Editing a minibinder against ISPpu13 transposase Orf2

The target, ISPpu13 transposase Orf2 from Enterocloster clostridioformis: MRGIATPSLVAGIMNAKYVNGMPLARQEREFAGYDLKLSTKTMANWIINCADRYLKRLYDRMKEEFLKSRYIHCDETRLQVIGESEKQGSTQNRMWVYLTDRYSEAPQMVLFDYERTRAGYDPANFLGDQFQGYLTCDSYQAYHGLKDSIIVSGCFTHARRRFDAALTALKKDFTKEQLKETVAYQAMAGIGASAVVYSITETALLNGVKPYLYLTYVLDQLRRMDPFPKPEDLDRLLPWSGELPEELRTKE

The starting design, a 63-residue minibinder: MKKVVKFLKEQINDIKNKKYRKYLQSQLEKFEKNSDTIDEKTRDHFLMSILVRLLYVQTEEEK

The predicted pose of the binder on its target:
């Protein structure tokens, strides 16, 4: 008797939210216009559950390939937590964006990471011990805690422009979720899941893959997969994989 | 429910891409054939799945 939403439905909600910038509250009103009841809480829980149970595995596999890159870029944006003083909360709630270099022959990726830290430690934690390359970053907080083997230089800020609409919608949802729930912790879980989903949708776009069809496909594959998949099982699902069905690809 | 199905038939018939139109027509036919024999929650989720796929196709054709 488990009411599990289909991959197509959850993918549709994710695509509307993260690719088209349609907040869950608007999607709820759209469904209600058809006499279909689907609350923002249910949709948010589906997104969080699918991100944690399924998409995180793909995200982590993408990150392993990302950390092999020699040249990467990063930047960050702050998320305001309602009720916290500007001084206390402004440095703790940041969405970080990591990009492969545009001219690299390696797979093209965008990875979002949400970090609740007291200082700007996210690049150090995200990069870990594996990355041994060149980092270009727009944020001075990115310098904190970096390994000596990581070289920091000036940044390119122009590559992020195409993400602005989705980032705006993400900030709106974060604020509205806090107001509806009166506590920040559920909004934090939602934004963490958003980083995973958004990384997958934006990386799909970079690789000429249609995000809605791709999300539908990978959610279906991942839910059928062994809970502890081998890396090669995940490699077939990567946005740049030659094994993806052709109907997922954008025509040139 | 009947209002939504009528709406979907009209919208799906207007899809320009033949593959997407036939796919959604098939899904709606499957929905209608099974709608009386499945529980309300599963029925609603199936219908929502058709709606979100239709929205995706319409957005792509707008481009």
């Amino acid at each position: 008797m488990r009411g599990i939403a289909t991959p197509s439905l959850v993918a549709g909600i994710m695509n509307a939210k993260y690719v088209n910038g349609m907040p869950l509250a608007r999607q709820e009103r759209e469904f209600a216009g058809y006499d279909l009841k689907l609350s923002t809480k249910t949709m948010a829980n589906w997104i969080i559950n699918c991100a944690d149970r399924y998409l995180k595995r793909l995200y982590d596999r993408m990150k392993e390939e990302f950390l092999k890159s020699r040249y990467i870029h990063c930047d960050e944006t702050r998320l305001q937590v309602i009720g916290e003083s500007e001084k206390q909360g402004s440095t703790q709630n940041r969405m970080w964006v990591y990009l492969t270099d545009r001219y690299s022959e390696a797979p093209q990726m965008v990875l979002f990471d949400y970090e609740r830290t007291r200082a700007g430690y996210d690049p150090a934690n995200f990069l870990g011990d594996q990355f041994q390359g060149y980092l270009t970053c727009d944020s001075y907080q990115a310098y904190h805690g970096l390994k000596d083997s990581i070289i920091v230089s000036g940044c390119f800020t122009h590559a992020r422009r195409r993400f602005d609409a989705a980032l705006t919608a993400l900030k709106k949802d974060f604020t509205k979720e806090q107001l509806k729930e009166t506590v920040a912790y559920q909004a934090m879980a939602g934004i963490g899941a958003s980083a995973v989903v958004y990384s997958i949708t934006e990386t799909a776009l970079l690789n000429g893959v249609k995000p809605y069809l791709y999300l539908t496909y990978v959610l279906d594959q991942l839910r059928r997969m062994d809970p502890f998949p081998k890396p090669e099982d995940l490699d077939r699902l990567l946005p740049w994989s030659g094994e993806l069905p052709e109907e997922l690809r954008t025509k040139e | 429910m009947k209002k939504v199905v009528k709406f979907l038939k009209e919208q799906i018939n207007d899809i320009k891409n033949k593959k997407y139109r036939k796919y959604l027509q098939s899904q709606l036919e499957k929905f209608e054939k099974n709608s009386d024999t499945i529980d309300e929650k599963t029925r609603d989720h199936f219908l929502m799945s058709i709606l979100v796929r239709l929205l995706y196709v319409q957005t792509e054709e707008e481009k």

The site combines the target's helical residues L9, G12, F31, Y34, W46, Y212 and L213 with its loop residues T6, L36, L38 and K210. Binder helix 3 covers most of this largely nonpolar surface, while helix 1 rests against target Y34 and Y20 of helix 2 hydrogen-bonds to target K210. Nothing here is measured; all structures and effects on binding are computed. Each trial edits the incumbent, meaning the best design so far.

Trial 1 makes M1W and V52N. Binder M1, in a loop, has no lasting target contact, while V52 on helix 3 sits against target L9, G12 and F31. Predicted engagement of the target wanes. The variant has no reliable pose, but a polar amide probably suits the greasy patch under position 52 poorly.

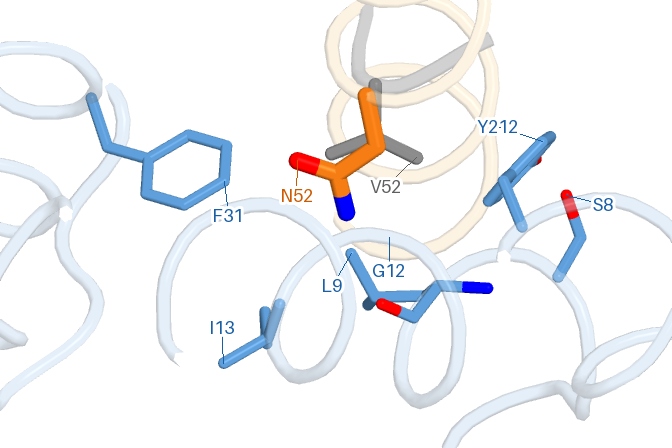
V52N overlaid on the earlier pose near target L9, G12 and F31, with the old side chain gray, the new one orange and target residues blue. Only one of the repeated predictions is pictured each time, with dashes for its possible hydrogen bonds; some don't hold up in repeat predictions, and the text doesn't count them.

Trial 2 makes H45K and S49L on helix 3. Binder H45 lies against target L9 and W46, and S49 hydrogen-bonds to target T6. When these edits enter the incumbent, modelled binding weakens. No dependable pose emerges. Replacing a ring with a charged chain could spoil packing, or leucine could crowd the space serine occupies.

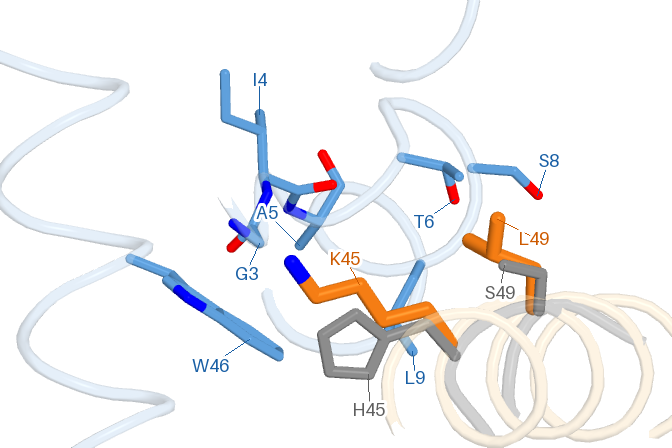
H45K and S49L overlaid on the earlier pose, with target T6, L9 and W46.

Trial 3 pairs L47F with S49Y. Binder L47 touches target L36, and S49 bonds to target T6. The prediction for the pair is a setback, with the binder's placement left uncertain. Both edits add aromatic bulk, which may keep helix 3 from seating.

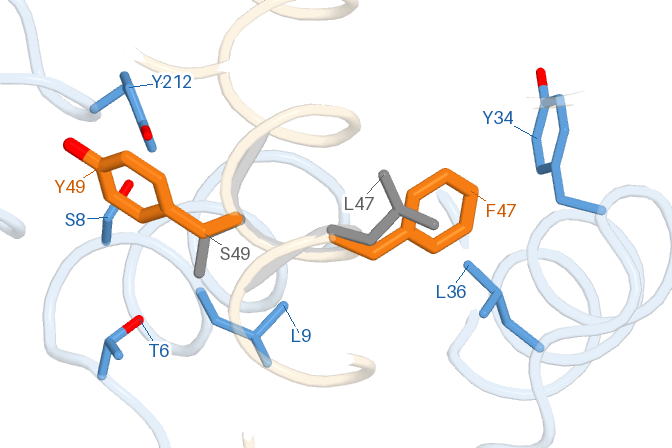
S49Y and L47F overlaid on the earlier pose, with target T6, L9 and L36.

Trial 4 makes K41D and L51R on helix 3. Binder K41 has no stable partner on the target, while L51 meets target F31 and Y34. With both edits in place, the binder is predicted to underperform the incumbent. Its pose is unresolved; the cost of burying arginine's charge against aromatic rings is a plausible cause.

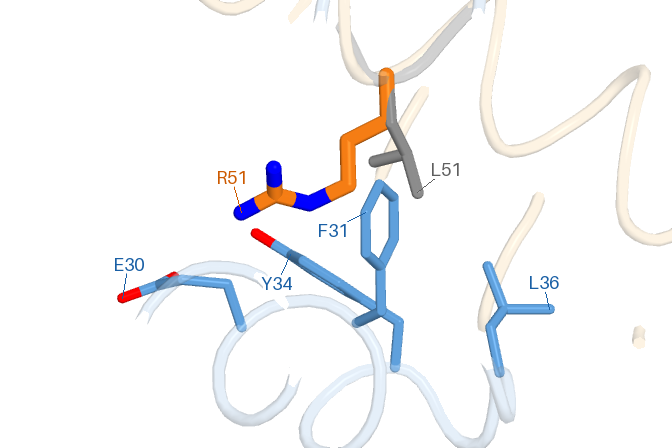
L51R overlaid on the earlier pose, with target E30, F31 and Y34.

Trial 5 makes M48Y and R53W on helix 3. Binder M48 nestles among target L9, F31, L36 and L38, and R53 lies along target Y212 and hydrogen-bonds to it. The edits yield a binder expected to grip less firmly than the incumbent. It finds no clear pose. A rigid tyrosine may not fit where methionine bends into place, though the tryptophan could also contribute.

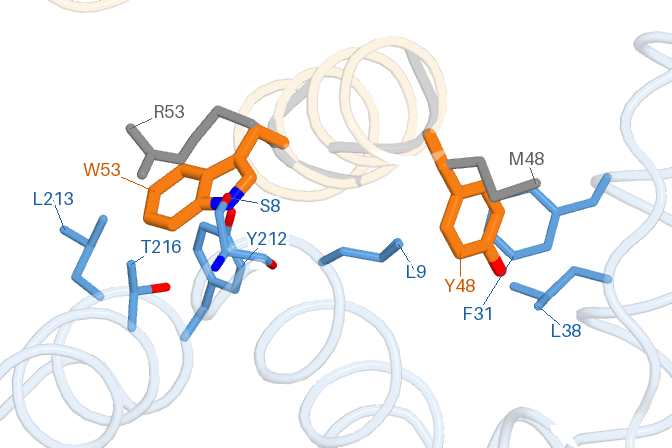
M48Y and R53W overlaid on the earlier pose, with target L9, F31, L38 and Y212.

Trial 6 combines F7L and K41R. Binder F7 on helix 1 rests on target Y34, and K41 makes no consistent contact. Computed engagement of the target declines, and the variant cannot be placed reliably. Since K41R keeps its charge, the loss of ring-to-ring packing at position 7 seems the likelier cause.

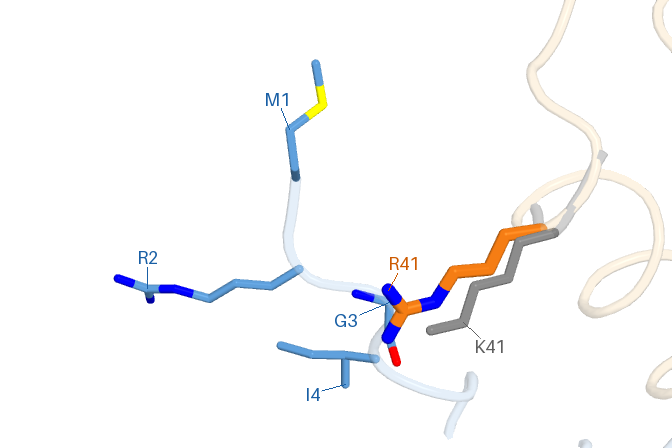
K41R overlaid on the earlier pose, with target M1, R2, G3 and I4.

Trial 7 makes D44F and S49N on helix 3. Binder D44 touches target L36, and S49 bonds to target T6. Introducing them weakens predicted binding, so the starting design remains the incumbent. There is no trustworthy pose to inspect. Asparagine, like leucine and tyrosine, is larger than serine, so space at position 49 may be tight, although each comes with a second edit.

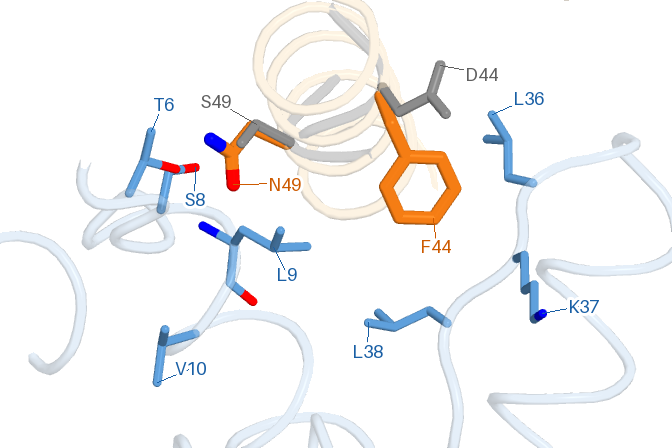
S49N and D44F overlaid on the earlier pose, with target T6, L9 and L36.

Trial 8 makes V4A and R53F. Binder V4 on helix 1 touches target Y34, while R53 both packs against and hydrogen-bonds to target Y212. The predicted result is a large improvement, and both edits carry forward. F53 keeps the packing on Y212 without the hydrogen bond, A4 still touches Y34, and binder L8 now reaches Y34 too. A phenyl ring may suit Y212 better than a flexible, charged chain, and alanine may let helix 1 settle closer; their shares cannot be separated.

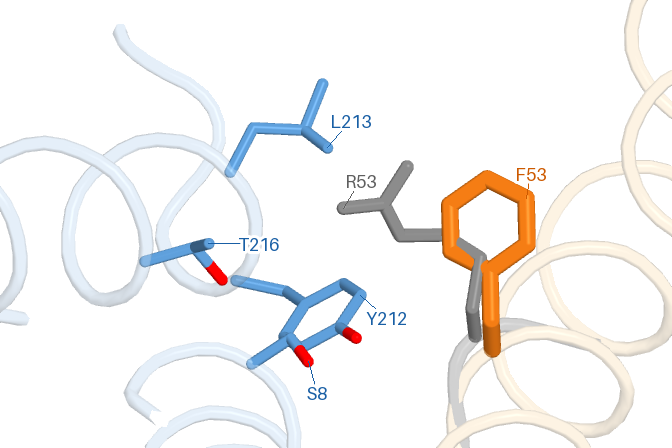
R53F with target S8, Y212, L213 and T216.

Trial 9 makes F46W and S49A on helix 3. Binder F46 has no persistent target contact, and S49 hydrogen-bonds to target T6. With these in place, the binder is predicted to far outperform the incumbent, and both edits are kept. A49 packs against target L9, while the binder's new W46 still has no regular partner. Binder K3 gains target Y34 and D35, but binder L8, L47 and V52 lose their packing on target Y34, L36 and L9, respectively. A small nonpolar residue may seat better beside L9 than a hydroxyl, though the tryptophan could help indirectly.

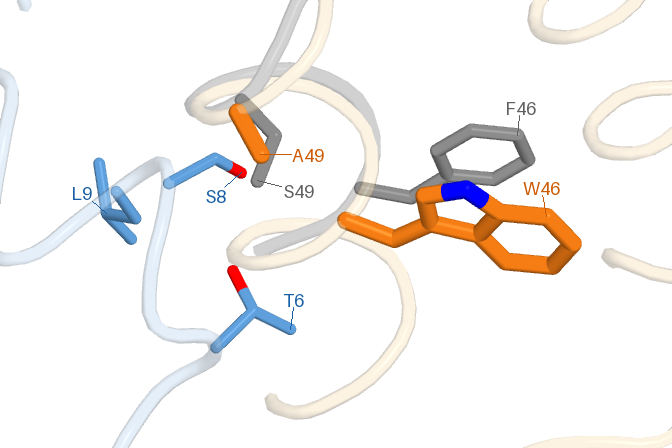
S49A and F46W with target T6, S8 and L9.

Trial 10 makes K3H and F7D on helix 1. Binder K3 lies across target Y34 and D35, and F7 rests on Y34. The resulting binder is expected to grip far less firmly than the incumbent. H3 only grazes D35, binder D7 and Q11 hydrogen-bond to Y34, and A49 loses target L9. The new polar bonds apparently cannot replace aromatic packing and a positive charge near D35.

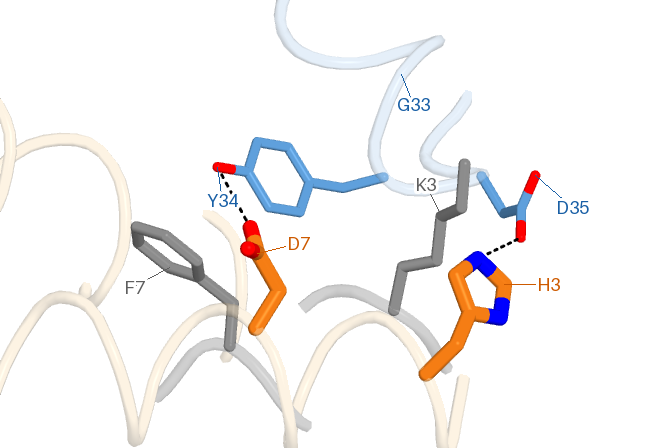
K3H and F7D with target G33, Y34 and D35.

Trial 11 pairs K3L with L47A. Binder K3 contacts target Y34 and D35, whereas L47 now just brushes target L36. Predicted engagement falls sharply, and no clear pose results. Leucine cannot complement the acidic D35 as lysine might, and alanine may remove support at the interface edge or within the binder.

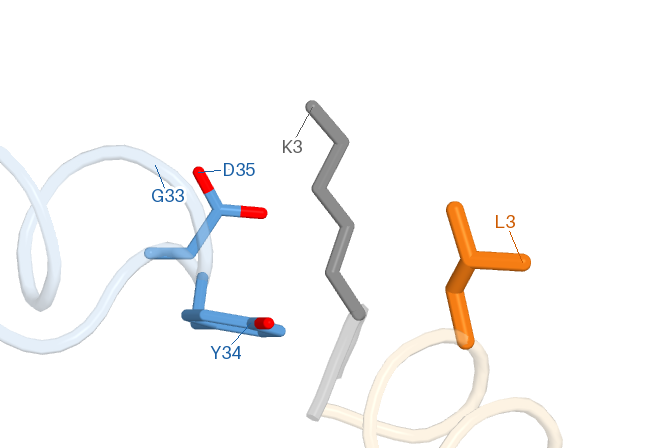
K3L with target G33, Y34 and D35.

Trial 12 makes H45N and V52I. Binder H45 touches target L9 and W46, and V52 touches target G12 and F31. When the pair is introduced, modelled binding is greatly weakened. N45 keeps L9 and bonds to the backbone of target I4 but leaves target W46. I52 meets target L9, G12 and I13 but leaves F31, and binder K3 loses its contacts. Giving up these aromatic partners probably outweighs the gains.

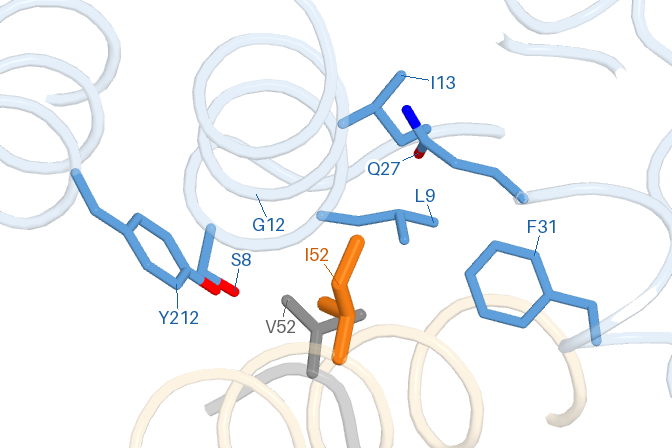
V52I with target L9, G12, I13 and F31.

Trial 13 makes M48E and Y56K on helix 3. Binder M48 sits among target L9, F31, L36 and L38, and Y56 covers target Y212 and L213. The computed verdict is a large setback, with no dependable pose. Both edits put charges against nonpolar surfaces, where shedding water is likely to be costly.

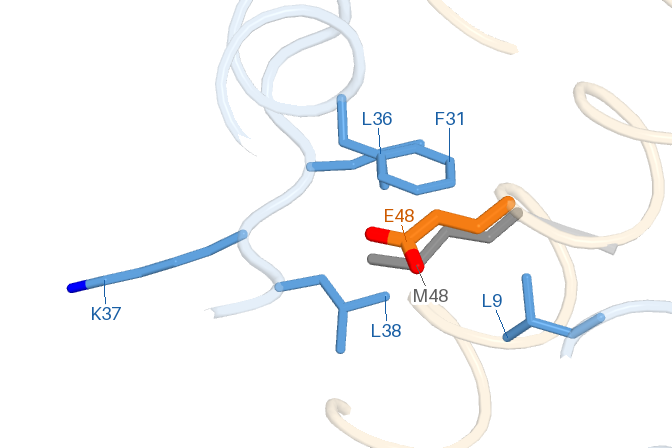
M48E overlaid on the earlier pose, with target L9, F31, L36 and L38.

Trial 14 combines A4V, which restores the starting residue, with D44T. Binder A4 and D44 both touch target L36 in the incumbent. With these edits, the binder is predicted to underperform it. T44 keeps L36, but V4 only skims target Y34, D35 and L36, and binder K3 loses Y34 and D35. Valine may hold helix 1 away from the target, consistent with trial 8, though D44T may share the responsibility.

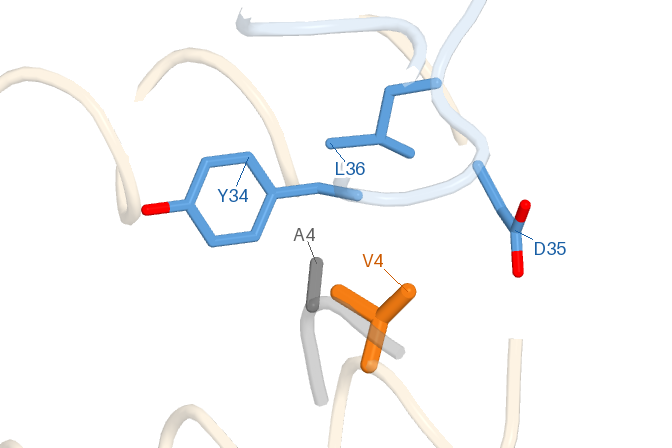
A4V with target Y34, D35 and L36.

Trial 15 makes L47Y and L51V. Binder L47 lightly touches target L36, and L51 leans on target Y34. The edits yield a binder with a far weaker predicted grip than the incumbent. The pose shifts: Y47 bonds to the Y34 backbone and packs against L36, while V51 meets target F31, Y34 and L36. Binder K3 and D44 lose their partners, suggesting that the new contacts come at the price of a better overall seating.

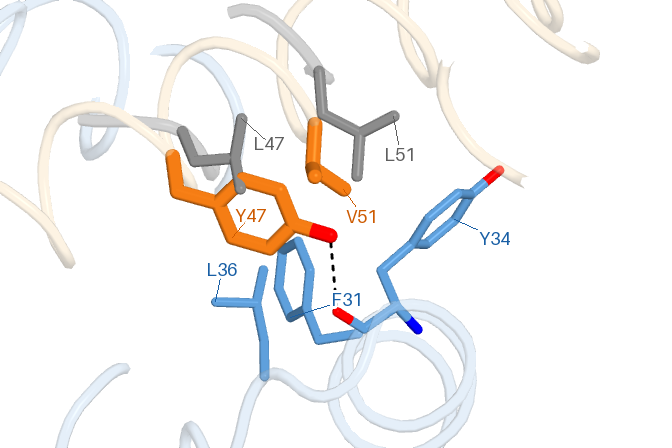
L51V and L47Y with target F31, Y34 and L36.

Trial 16 makes F7Y and L51E, at binder positions that both rest on target Y34. Modelled engagement drops steeply, and the placement is uncertain. As in trial 4, a charge at position 51 probably disrupts nonpolar packing, although the added hydroxyl at position 7 may matter too.

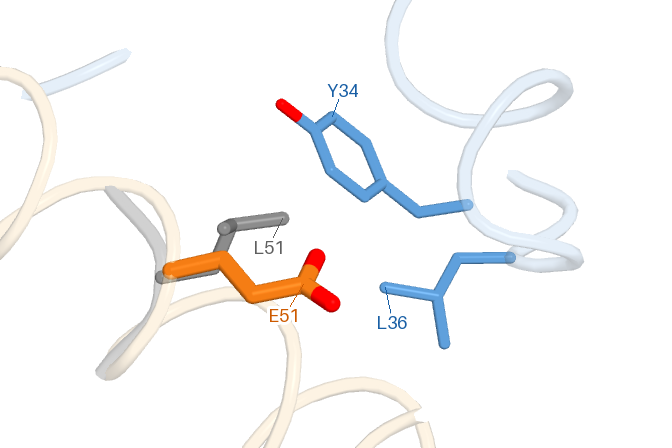
L51E overlaid on the earlier pose, with target Y34 and L36.

Trial 17 pairs F7L with A49P. Binder F7 touches target Y34, and A49 touches target L9. Introducing them greatly weakens predicted binding. L7 still reaches Y34, but P49 makes only glancing contact with target T6, S8 and L9; binder H45 loses L9, and K3 loses target Y34 and D35. Proline lacks a backbone amide hydrogen and probably distorts helix 3, perhaps compounding the loss of the F7 ring.

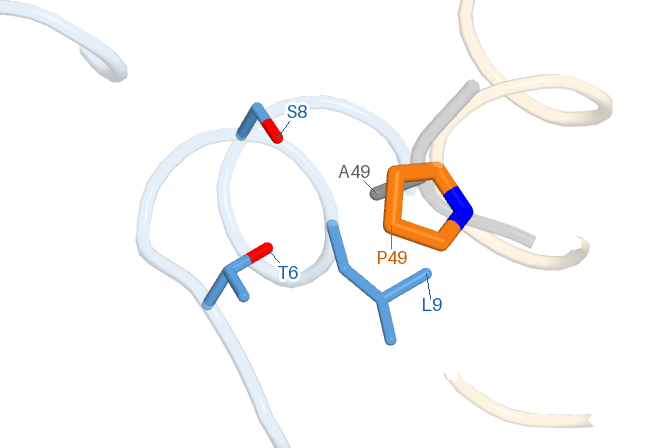
A49P with target T6, S8 and L9.

Trial 18 makes K3E and M48N. Binder K3 lies on target Y34 and D35, and M48 reaches target L9, F31, L36 and L38. The prediction is a large setback, without a reliable pose. Glutamate may repel D35, and asparagine is probably too short and polar to replace methionine in its pocket.

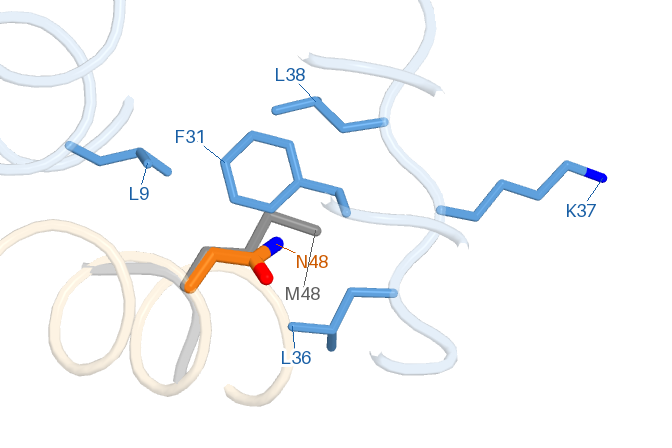
M48N overlaid on the earlier pose, with target L9, F31, L36 and L38.

The best design overall comes from trial 9 and carries V4A, F46W, S49A and R53F. It is predicted to bind far better than the start, and its interface is modelled with confidence. Its sequence is: MKKAVKFLKEQINDIKNKKYRKYLQSQLEKFEKNSDTIDEKTRDHWLMAILVFLLYVQTEEEK

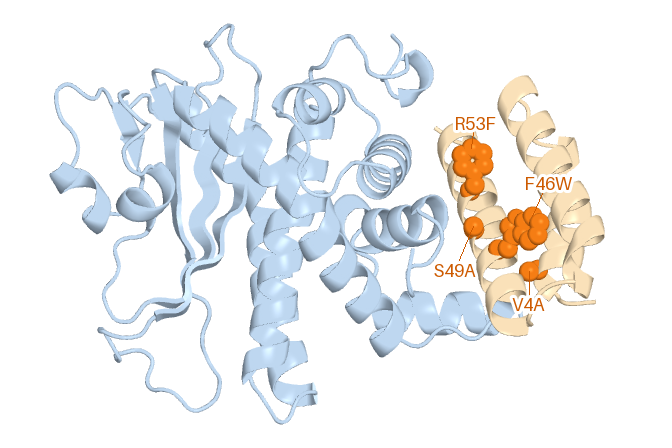
The final complex, with the target pale blue, the binder pale orange and side chains that differ from the start as orange spheres.

The predictions favor a mostly nonpolar, closely fitted face on binder helix 3. Because all edits come in pairs, preferences at single positions are inferences. The center calls for a flexible hydrophobe, M48, among target L9, F31, L36 and L38, with a small A49 beside target L9 and a compact V52 over target G12 and F31. Around them, binder H45 meets target L9 and W46, D44 meets target L36, and L51 meets target Y34. Aromatic binder residues F53 and Y56 cover the target's Y212 and L213 patch. Binder W46 is retained, though no contact explains its role.

On helix 1, the predictions favor lysine at position 3 beside target Y34 and D35, a small residue at 4 and phenylalanine at 7, with nearby binder K2 hydrogen-bonding to the D35 backbone. They disfavor charged or polar side chains at binder positions 48, 51 and 52, bulk or proline at 49, and removal of the rings at 7, 45 and 56. Variants that gain hydrogen bonds while disturbing this packing fare worse in the model, so shape and nonpolar fit appear to come first on this target.